Researcher: A glutamate sits among aromatic and greasy side chains at this site on NADH-quinone oxidoreductase from Bacteroidota.

The target sequence is: MTNDVLKIKLAELLPAATFEEGTEWITIQLSPQDFSTSMQLLYRDDLLSMNYLFCLTCVDWKTHLTMVYHLTSTTHRCPLVIKVKLENTKPEIETVSHFWKTAIFHEREVYEMFGVNFLNHPDLRLLILPDGWEGKNPMRKDFEDPVNMIKL

The starting minibinder, 68 residues long, is: SELEEAIVIAEVFVSKLYFLKKEQGKKEMPRLRMLAELRKRKIRELFGDNKELIDFYVGQLDEIINSN

A model of the two together, with the target as the first chain:
Amino acid sequence: MTNDVLKIKLAELLPAATFEEGTEWITIQLSPQDFSTSMQLLYRDDLLSMNYLFCLTCVDWKTHLTMVYHLTSTTHRCPLVIKVKLENTKPEIETVSHFWKTAIFHEREVYEMFGVNFLNHPDLRLLILPDGWEGKNPMRKDFEDPVNMIKL
Amino acid sequence: SELEEAIVIAEVFVSKLYFLKKEQGKKEMPRLRMLAELRKRKIRELFGDNKELIDFYVGQLDEIINSN
Repeated sequence: MTNDVLKIKLAELLPAATFEEGTEWITIQLSPQDFSTSMQLLYRDDLLSMNYLFCLTCVDWKTHLTMVYHLTSTTHRCPLVIKVKLENTKPEIETVSHFWKTAIFHEREVYEMFGVNFLNHPDLRLLILPDGWEGKNPMRKDFEDPVNMIKL
Repeated sequence: SELEEAIVIAEVFVSKLYFLKKEQGKKEMPRLRMLAELRKRKIRELFGDNKELIDFYVGQLDEIINSN
């Protein structure tokens, strides 16, 4: 599978997705409303064979959050990056942990660090942060003085 | 198993730090360093006496945070 073939297939499978220009790996943006259906289609498509989620991150741009999902296939090895913009007040998105089980731990960390609510997550709770840090979300840009607030 | 789960968590920590650094600029390095320290602490908790696995994953996090 090449980037060109992946791009053609993605345009057919996900007609509402938009492609980013100038990226090393094929990168698409999805709207929040299309996200759950699109991720299901990506998981189930036999030709794409996107069976491995190798990274799930969140970036705070001050005006919004961006969820970033990294998928690939264990057979064809062509990576796919998926970005979803979320509003930064009460951000929420559907869990993908029913498709990619490693997402359980990825999502718990994003939940604690950024405050993203992963709907239908099987066990959404703190992973890394000490007791009393729920809701502080130290990777958010509105979190004051993160180095001095975390006593290691 | 507990060991398999701990390995999955450690692999997540390393890959996420790498991609966060790649996505964010140098002004965010204090937050990334804080995150790396929290992840190293959790890795030590998860692996307990397994110094080889601790050194392996802690080393990867340090390599990411200290690289250009």

How do they meet?

Modeller: That glutamate is target E109, which pairs with binder K16 and R39. The binder's first helix runs past target F105, H106 and a strand bearing F54 and T57, while its second lies against loops carrying I128 and M139. Every structure and every effect on binding here comes from computation, not from measurement.

Researcher: The first round tries E28→Q, in the loop between the binder's helices. What happens?

Modeller: Predicted binding is unchanged, so the start remains the working design. Binder E28 forms a salt bridge with target K141, which neutral glutamine only grazes. That charge pair appears to contribute little.

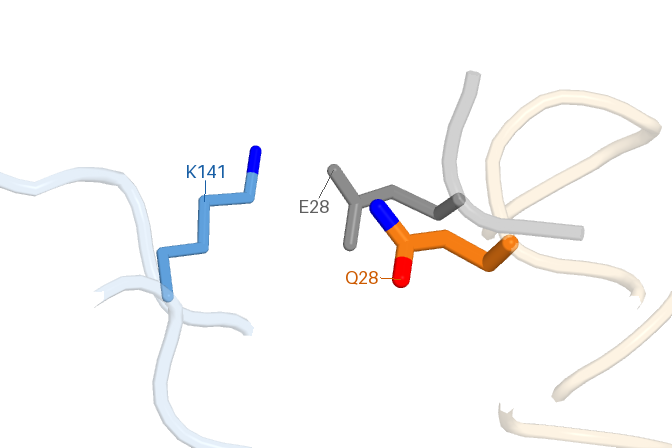
E28→Q near target K141, with the old side chain gray, the new one orange and target residues blue. Dashes in these pictures mark polar contacts in a single prediction; the text goes by what most predictions agree on, which may be fewer bonds.

Researcher: What about L20→R, E28→K and R31→Q together?

Modeller: Predicted binding stays about level, and none is kept. Originally, binder L20 rests on target T57, and R31 lies against M139 and P146 while hydrogen bonding to the F143 backbone. The mutant cannot be placed reliably, so its contacts are unknown.

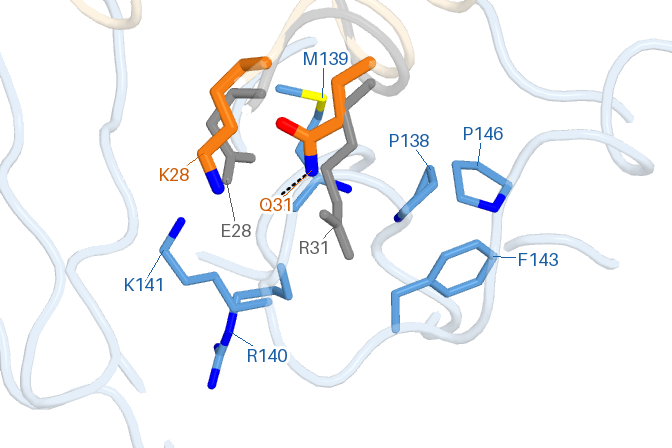
R31→Q and E28→K with target M139, K141, F143 and P146.

Researcher: And Q24→E, R39→K and K42→E?

Modeller: They give weaker predicted binding and are dropped. Binder Q24 has no stable partner, but R39 pairs with target E109 and K42 donates a hydrogen bond to the L127 backbone, which glutamate could not do. That may matter, though the new pose is uncertain.

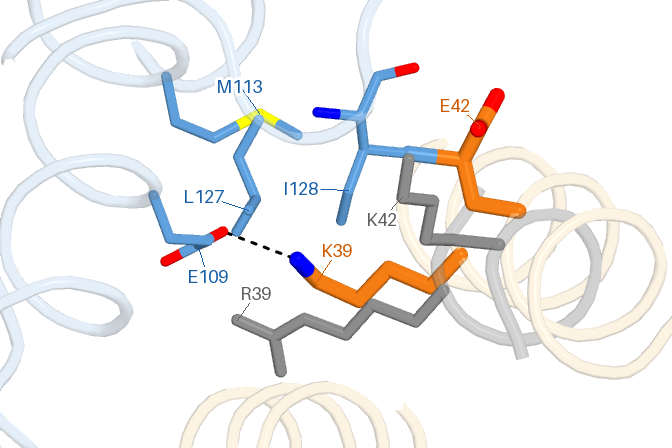
R39→K and K42→E with target E109, L127 and I128.

Researcher: How do E23→K, L35→I and L38→I fare?

Modeller: Predicted binding is weaker, so they are set aside. The charge reversal would undo binder E23's salt bridge with target K83. The isoleucines reshape side chains resting on target M113 and M139 (binder L35) and on I128, I150 and L152 (binder L38). Without a dependable pose, neither explanation is secure.

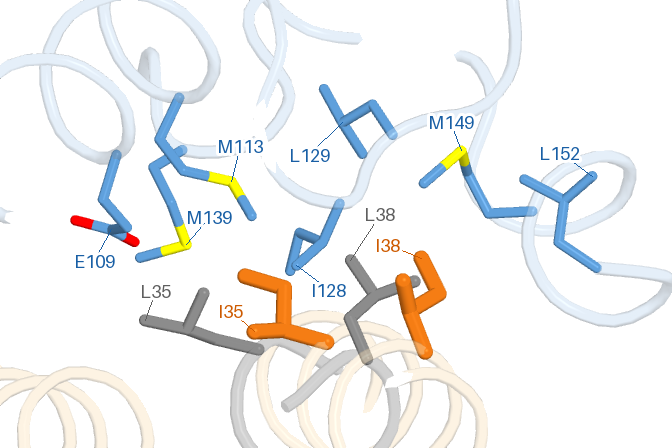
L38→I and L35→I with target M113, I128, M139 and L152.

Researcher: What does E28→R do alone?

Modeller: It leaves predicted binding much the same and is not adopted. Arginine trades the salt bridge for a hydrogen bond to the target M139 backbone, with its positive charge close to K141. This loop position seems tolerant of either charge.

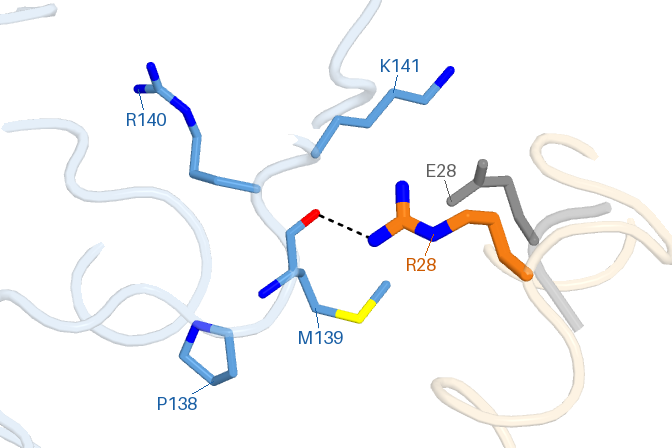
E28→R with target M139 and K141.

Researcher: Next come V12→I, S15→A and Q24→M, all in the first helix.

Modeller: Predicted binding hardly moves, and the working design stands. Binder V12 touches target H106, and S15 hydrogen bonds to the F54 backbone. Alanine cannot make that bond, but the mutant's placement is too doubtful to show what compensates, if anything.

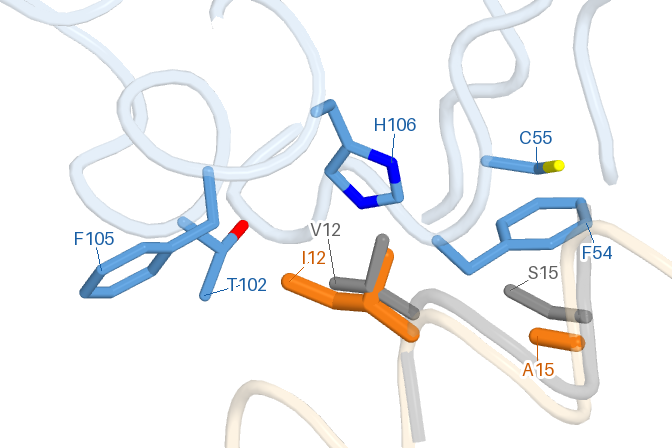
V12→I and S15→A with target F54 and H106.

Researcher: What about K16→S?

Modeller: Predicted binding is much stronger, and this becomes the working design. The lysine presses against target C55, T57 and H106, bonds to the L56 and H106 backbones, and pairs with E109. Serine only brushes this pocket, yet binder V12 now reaches target F105 and binder E23 hydrogen bonds to T57. Perhaps burying a long, charged side chain costs more than its bonds repay, and a small one lets the helix settle.

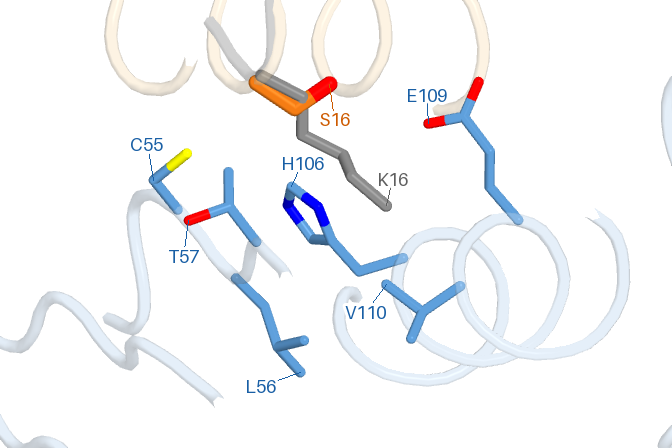
K16→S with target C55, L56, T57, H106 and E109.

Researcher: Building on that, what of I9→V, E23→D and L35→K?

Modeller: Predicted binding is far weaker, and all are discarded. Binder V9 keeps target F105 but loses L127, and the shorter D23 no longer reaches T57, V59 or V68. Binder K35 leaves M113 for M139 and a salt bridge with E109. The lost packing may outweigh that bridge, but the mutations cannot be judged separately.

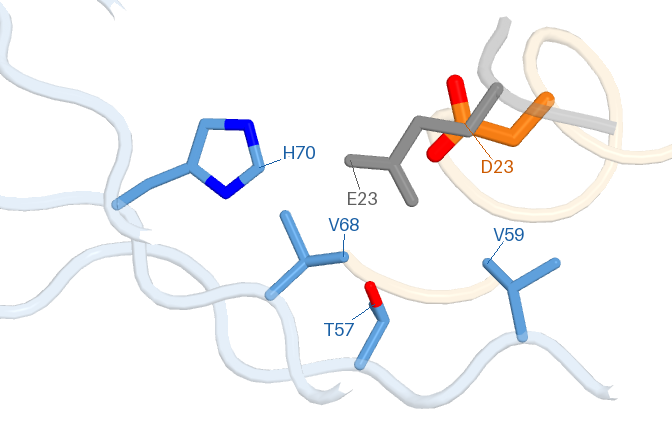
E23→D with target T57, V59 and V68.

Researcher: And L38→M, in the second helix?

Modeller: The prediction is weaker binding, so leucine stays. Methionine keeps target M149 but exchanges I128 for M113 and L129. Leucine's branched tip probably fits against I128 better than a flexible chain does.

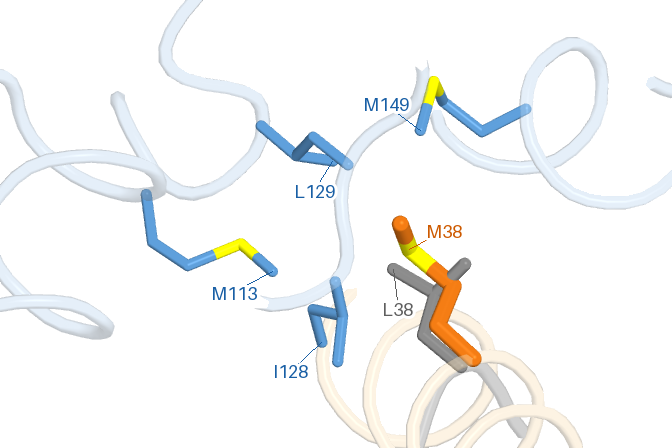
L38→M with target M113, I128, L129 and M149.

Researcher: How about I9→A, R31→Q and R41→V?

Modeller: Much weaker predicted binding rules them out. All shorten binder side chains: I9 covers target F105 and L127, R31 bonds to the P138 and R140 backbones, and R41 skims L152. The new pose is unreliable, and R31→Q belongs to an earlier neutral combination too, so blame is unclear.

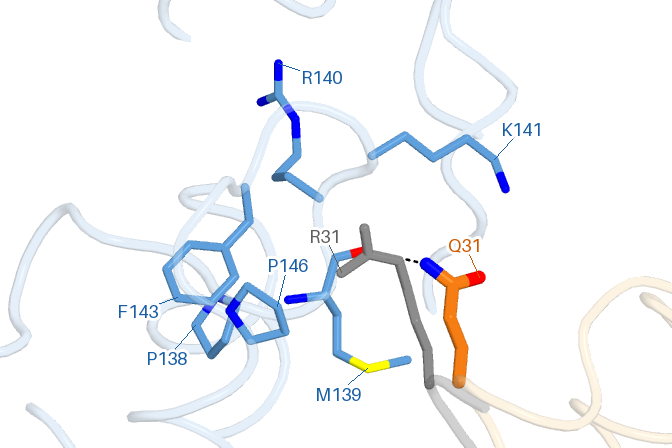
R31→Q with target P138, M139 and R140.

Researcher: What happens with L32→G?

Modeller: Predicted binding weakens sharply, and leucine is retained. It only grazes target M139, yet with glycine, binder L20 and E23 lose their contacts with T57, and R31 loses its bond to the R140 backbone. Glycine favors helices poorly, so I suspect it loosens the scaffold holding those residues.

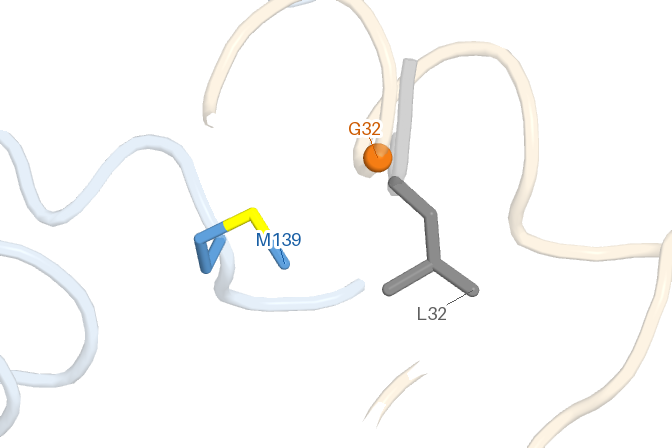
L32→G near target M139.

Researcher: Now V8→I, E23→L and M34→R?

Modeller: Predicted binding is about equal, so nothing carries forward. Binder I8 still rests on target F105, and L23 keeps V59 and V68 without the T57 hydrogen bond. Binder R34 retains I150 and gains a salt bridge with D145, but gives up P138, P146 and M149. Gains and losses may cancel.

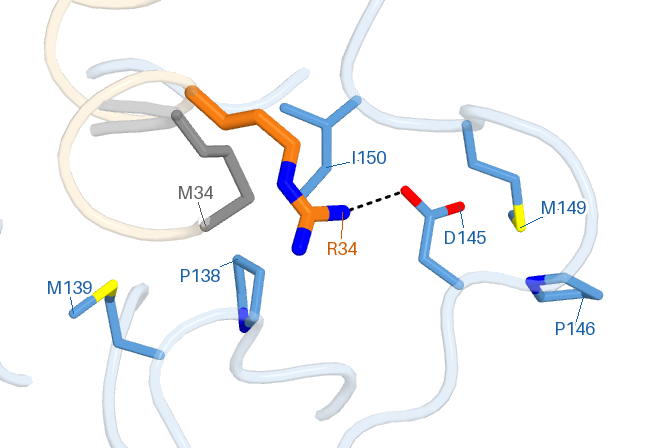
M34→R with target P138, D145, P146, M149 and I150.

Researcher: What does Q24→M do by itself?

Modeller: It makes predicted binding far weaker and is rejected. Glutamine just skims target V59, whereas methionine packs against V59 and M139, and binder E23's bond to T57 disappears. These contacts do not explain the drop well: the previous round loses that bond harmlessly, and Q24→M appears in a neutral combination on the starting design.

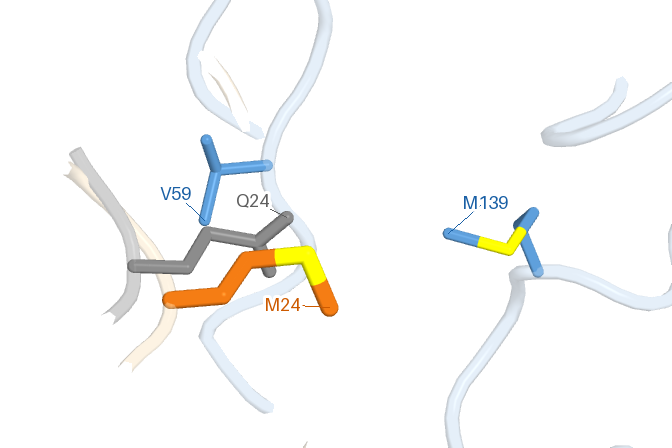
Q24→M with target V59 and M139.

Researcher: And S16→H?

Modeller: Predicted binding is much weaker, so serine remains. Histidine leans on target T57 and hydrogen bonds to E109, while binder K42 loses its bond to the L127 backbone. Lysine and histidine both engage E109 and both trail serine, suggesting that this pocket has little room for bulk.

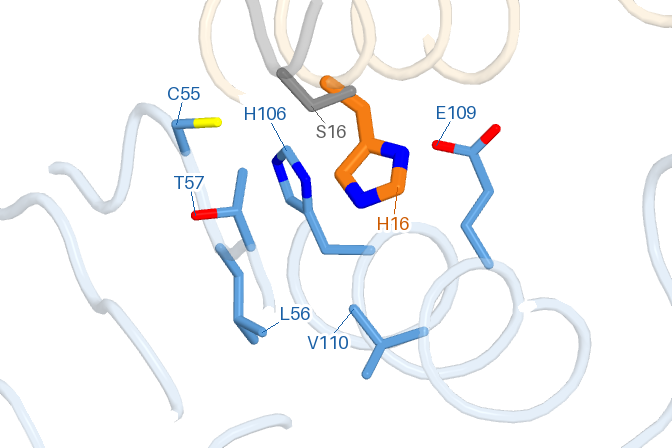
S16→H with target T57, H106 and E109.

Researcher: How do V12→P, F19→Y and L20→V fare?

Modeller: Predicted binding is stronger, and all three enter the working design. Binder P12 keeps target H106 but loses F105, Y19 leaves W25, F54 and C55 to lie on V68 and H70, and V20 still meets T57. Nearby, binder V8 and I9 gain backbone hydrogen bonds with T102 and H106, although packing on L127 and I128 thins. No single mutation can take the credit.

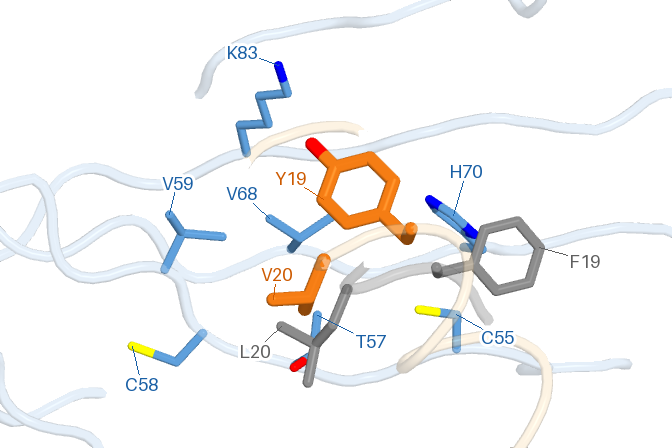
F19→Y and L20→V with target T57, V68 and H70.

Researcher: What if P12→V restores the valine?

Modeller: Predicted binding is stronger again, and this is now the working design. Valine contacts target T102 as well as H106. The new backbone bonds vanish, but binder F13 regains I128 and Y19 regains W25 and F54. Valine probably allows a more regular helix than proline, and the previous gain seems to lie with F19→Y, L20→V or both.

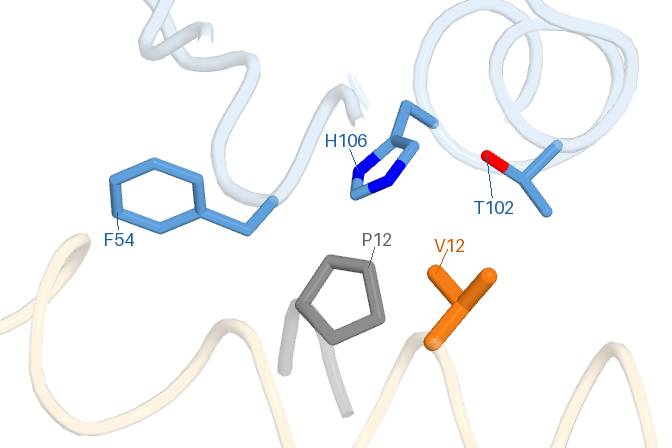
P12→V with target F54, T102 and H106.

Researcher: What about S15→E, L38→F and R39→L?

Modeller: Far weaker binding is predicted, and none is kept. Binder E15, like serine, only brushes target Y52 and F54. Binder F38 leaves I128 for L129, P130 and W133, while L39 moves onto I128 and gives up the E109 salt bridge. Losing that charge partner or leucine's fit could each contribute.

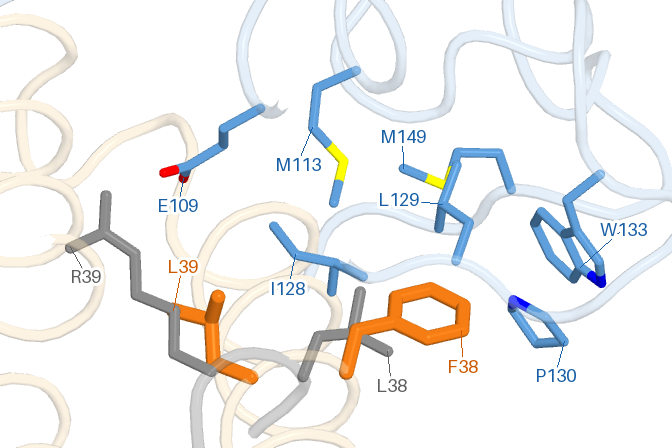
L38→F and R39→L with target E109, I128, L129, P130 and W133.

Researcher: And Y19→P, R31→K and R41→P?

Modeller: Predicted binding becomes much weaker, so the working design holds. The pose shifts, and binder P19 touches only target T57, abandoning W25, F54, C55 and H70. Binder K31 bonds to the P138 backbone instead of F143, and P41 loses L152. A proline in each helix plausibly distorts both, on top of the lost aromatic packing.

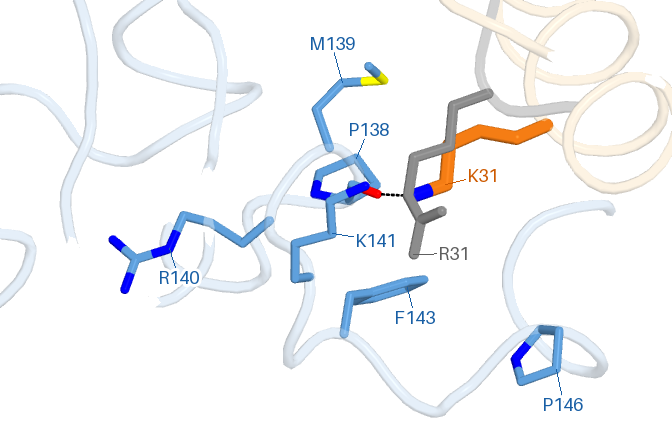
R31→K with target P138, M139 and F143.

Researcher: What does S15→V do?

Modeller: Predicted binding is far weaker, and serine stays. Valine touches target F54 only lightly, as serine does, but binder V12 loses T102 and E23 loses T57 and V68. Those losses also appear in the S15→E combination, so anything larger than serine or alanine may nudge the helix away.

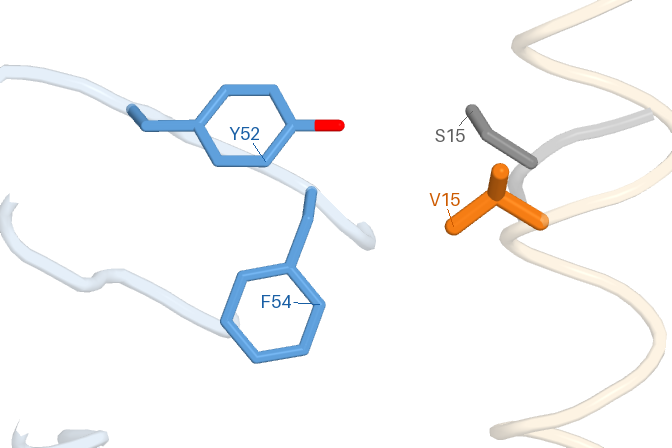
S15→V with target Y52 and F54.

Researcher: Which design is best overall?

Modeller: The one carrying K16→S, F19→Y and L20→V, with a confidently modelled interface and much stronger predicted binding than the start.

Its sequence is: SELEEAIVIAEVFVSSLYYVKKEQGKKEMPRLRMLAELRKRKIRELFGDNKELIDFYVGQLDEIINSN

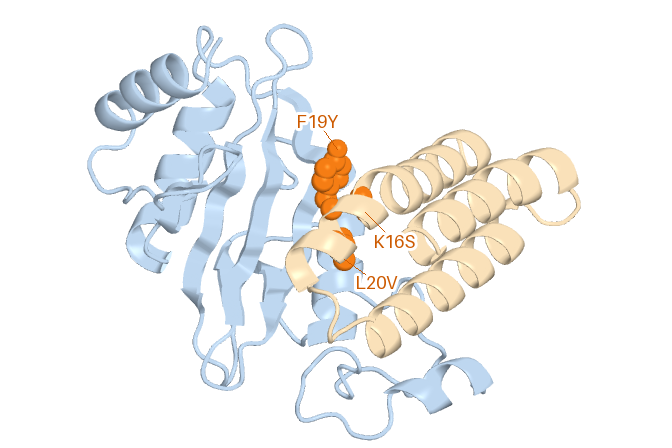
The final complex, with the target pale blue, the binder pale orange and side chains that differ from the start as orange spheres.

Researcher: So what does this target want from a binder?

Modeller: The predictions favor a first helix with small side chains at binder positions 15 and 16, facing target F54 and the E109 pocket. Around them, hydrophobic V8, I9, V12 and F13 cover target F105, H106, L127 and I128. An aromatic at binder 19 lies on W25, F54 and H70, with valine beside it at 20. Binder E23 reaches H70, and polar Q24 hydrogen bonds to T57.

In the second helix, they favor leucine at binder 38 against target I128 and at 32, apparently for support. Binder R39 pairs with E109, while R31, R41 and K42 bond to the target's backbone, though these are never changed alone. Position 28 appears flexible about charge.

The predictions argue against bulk at binder 15 or 16, methionine at 24 or 38, and glycine or proline within the helices. Room for the helices to sit well seems to count for more than an extra polar bond.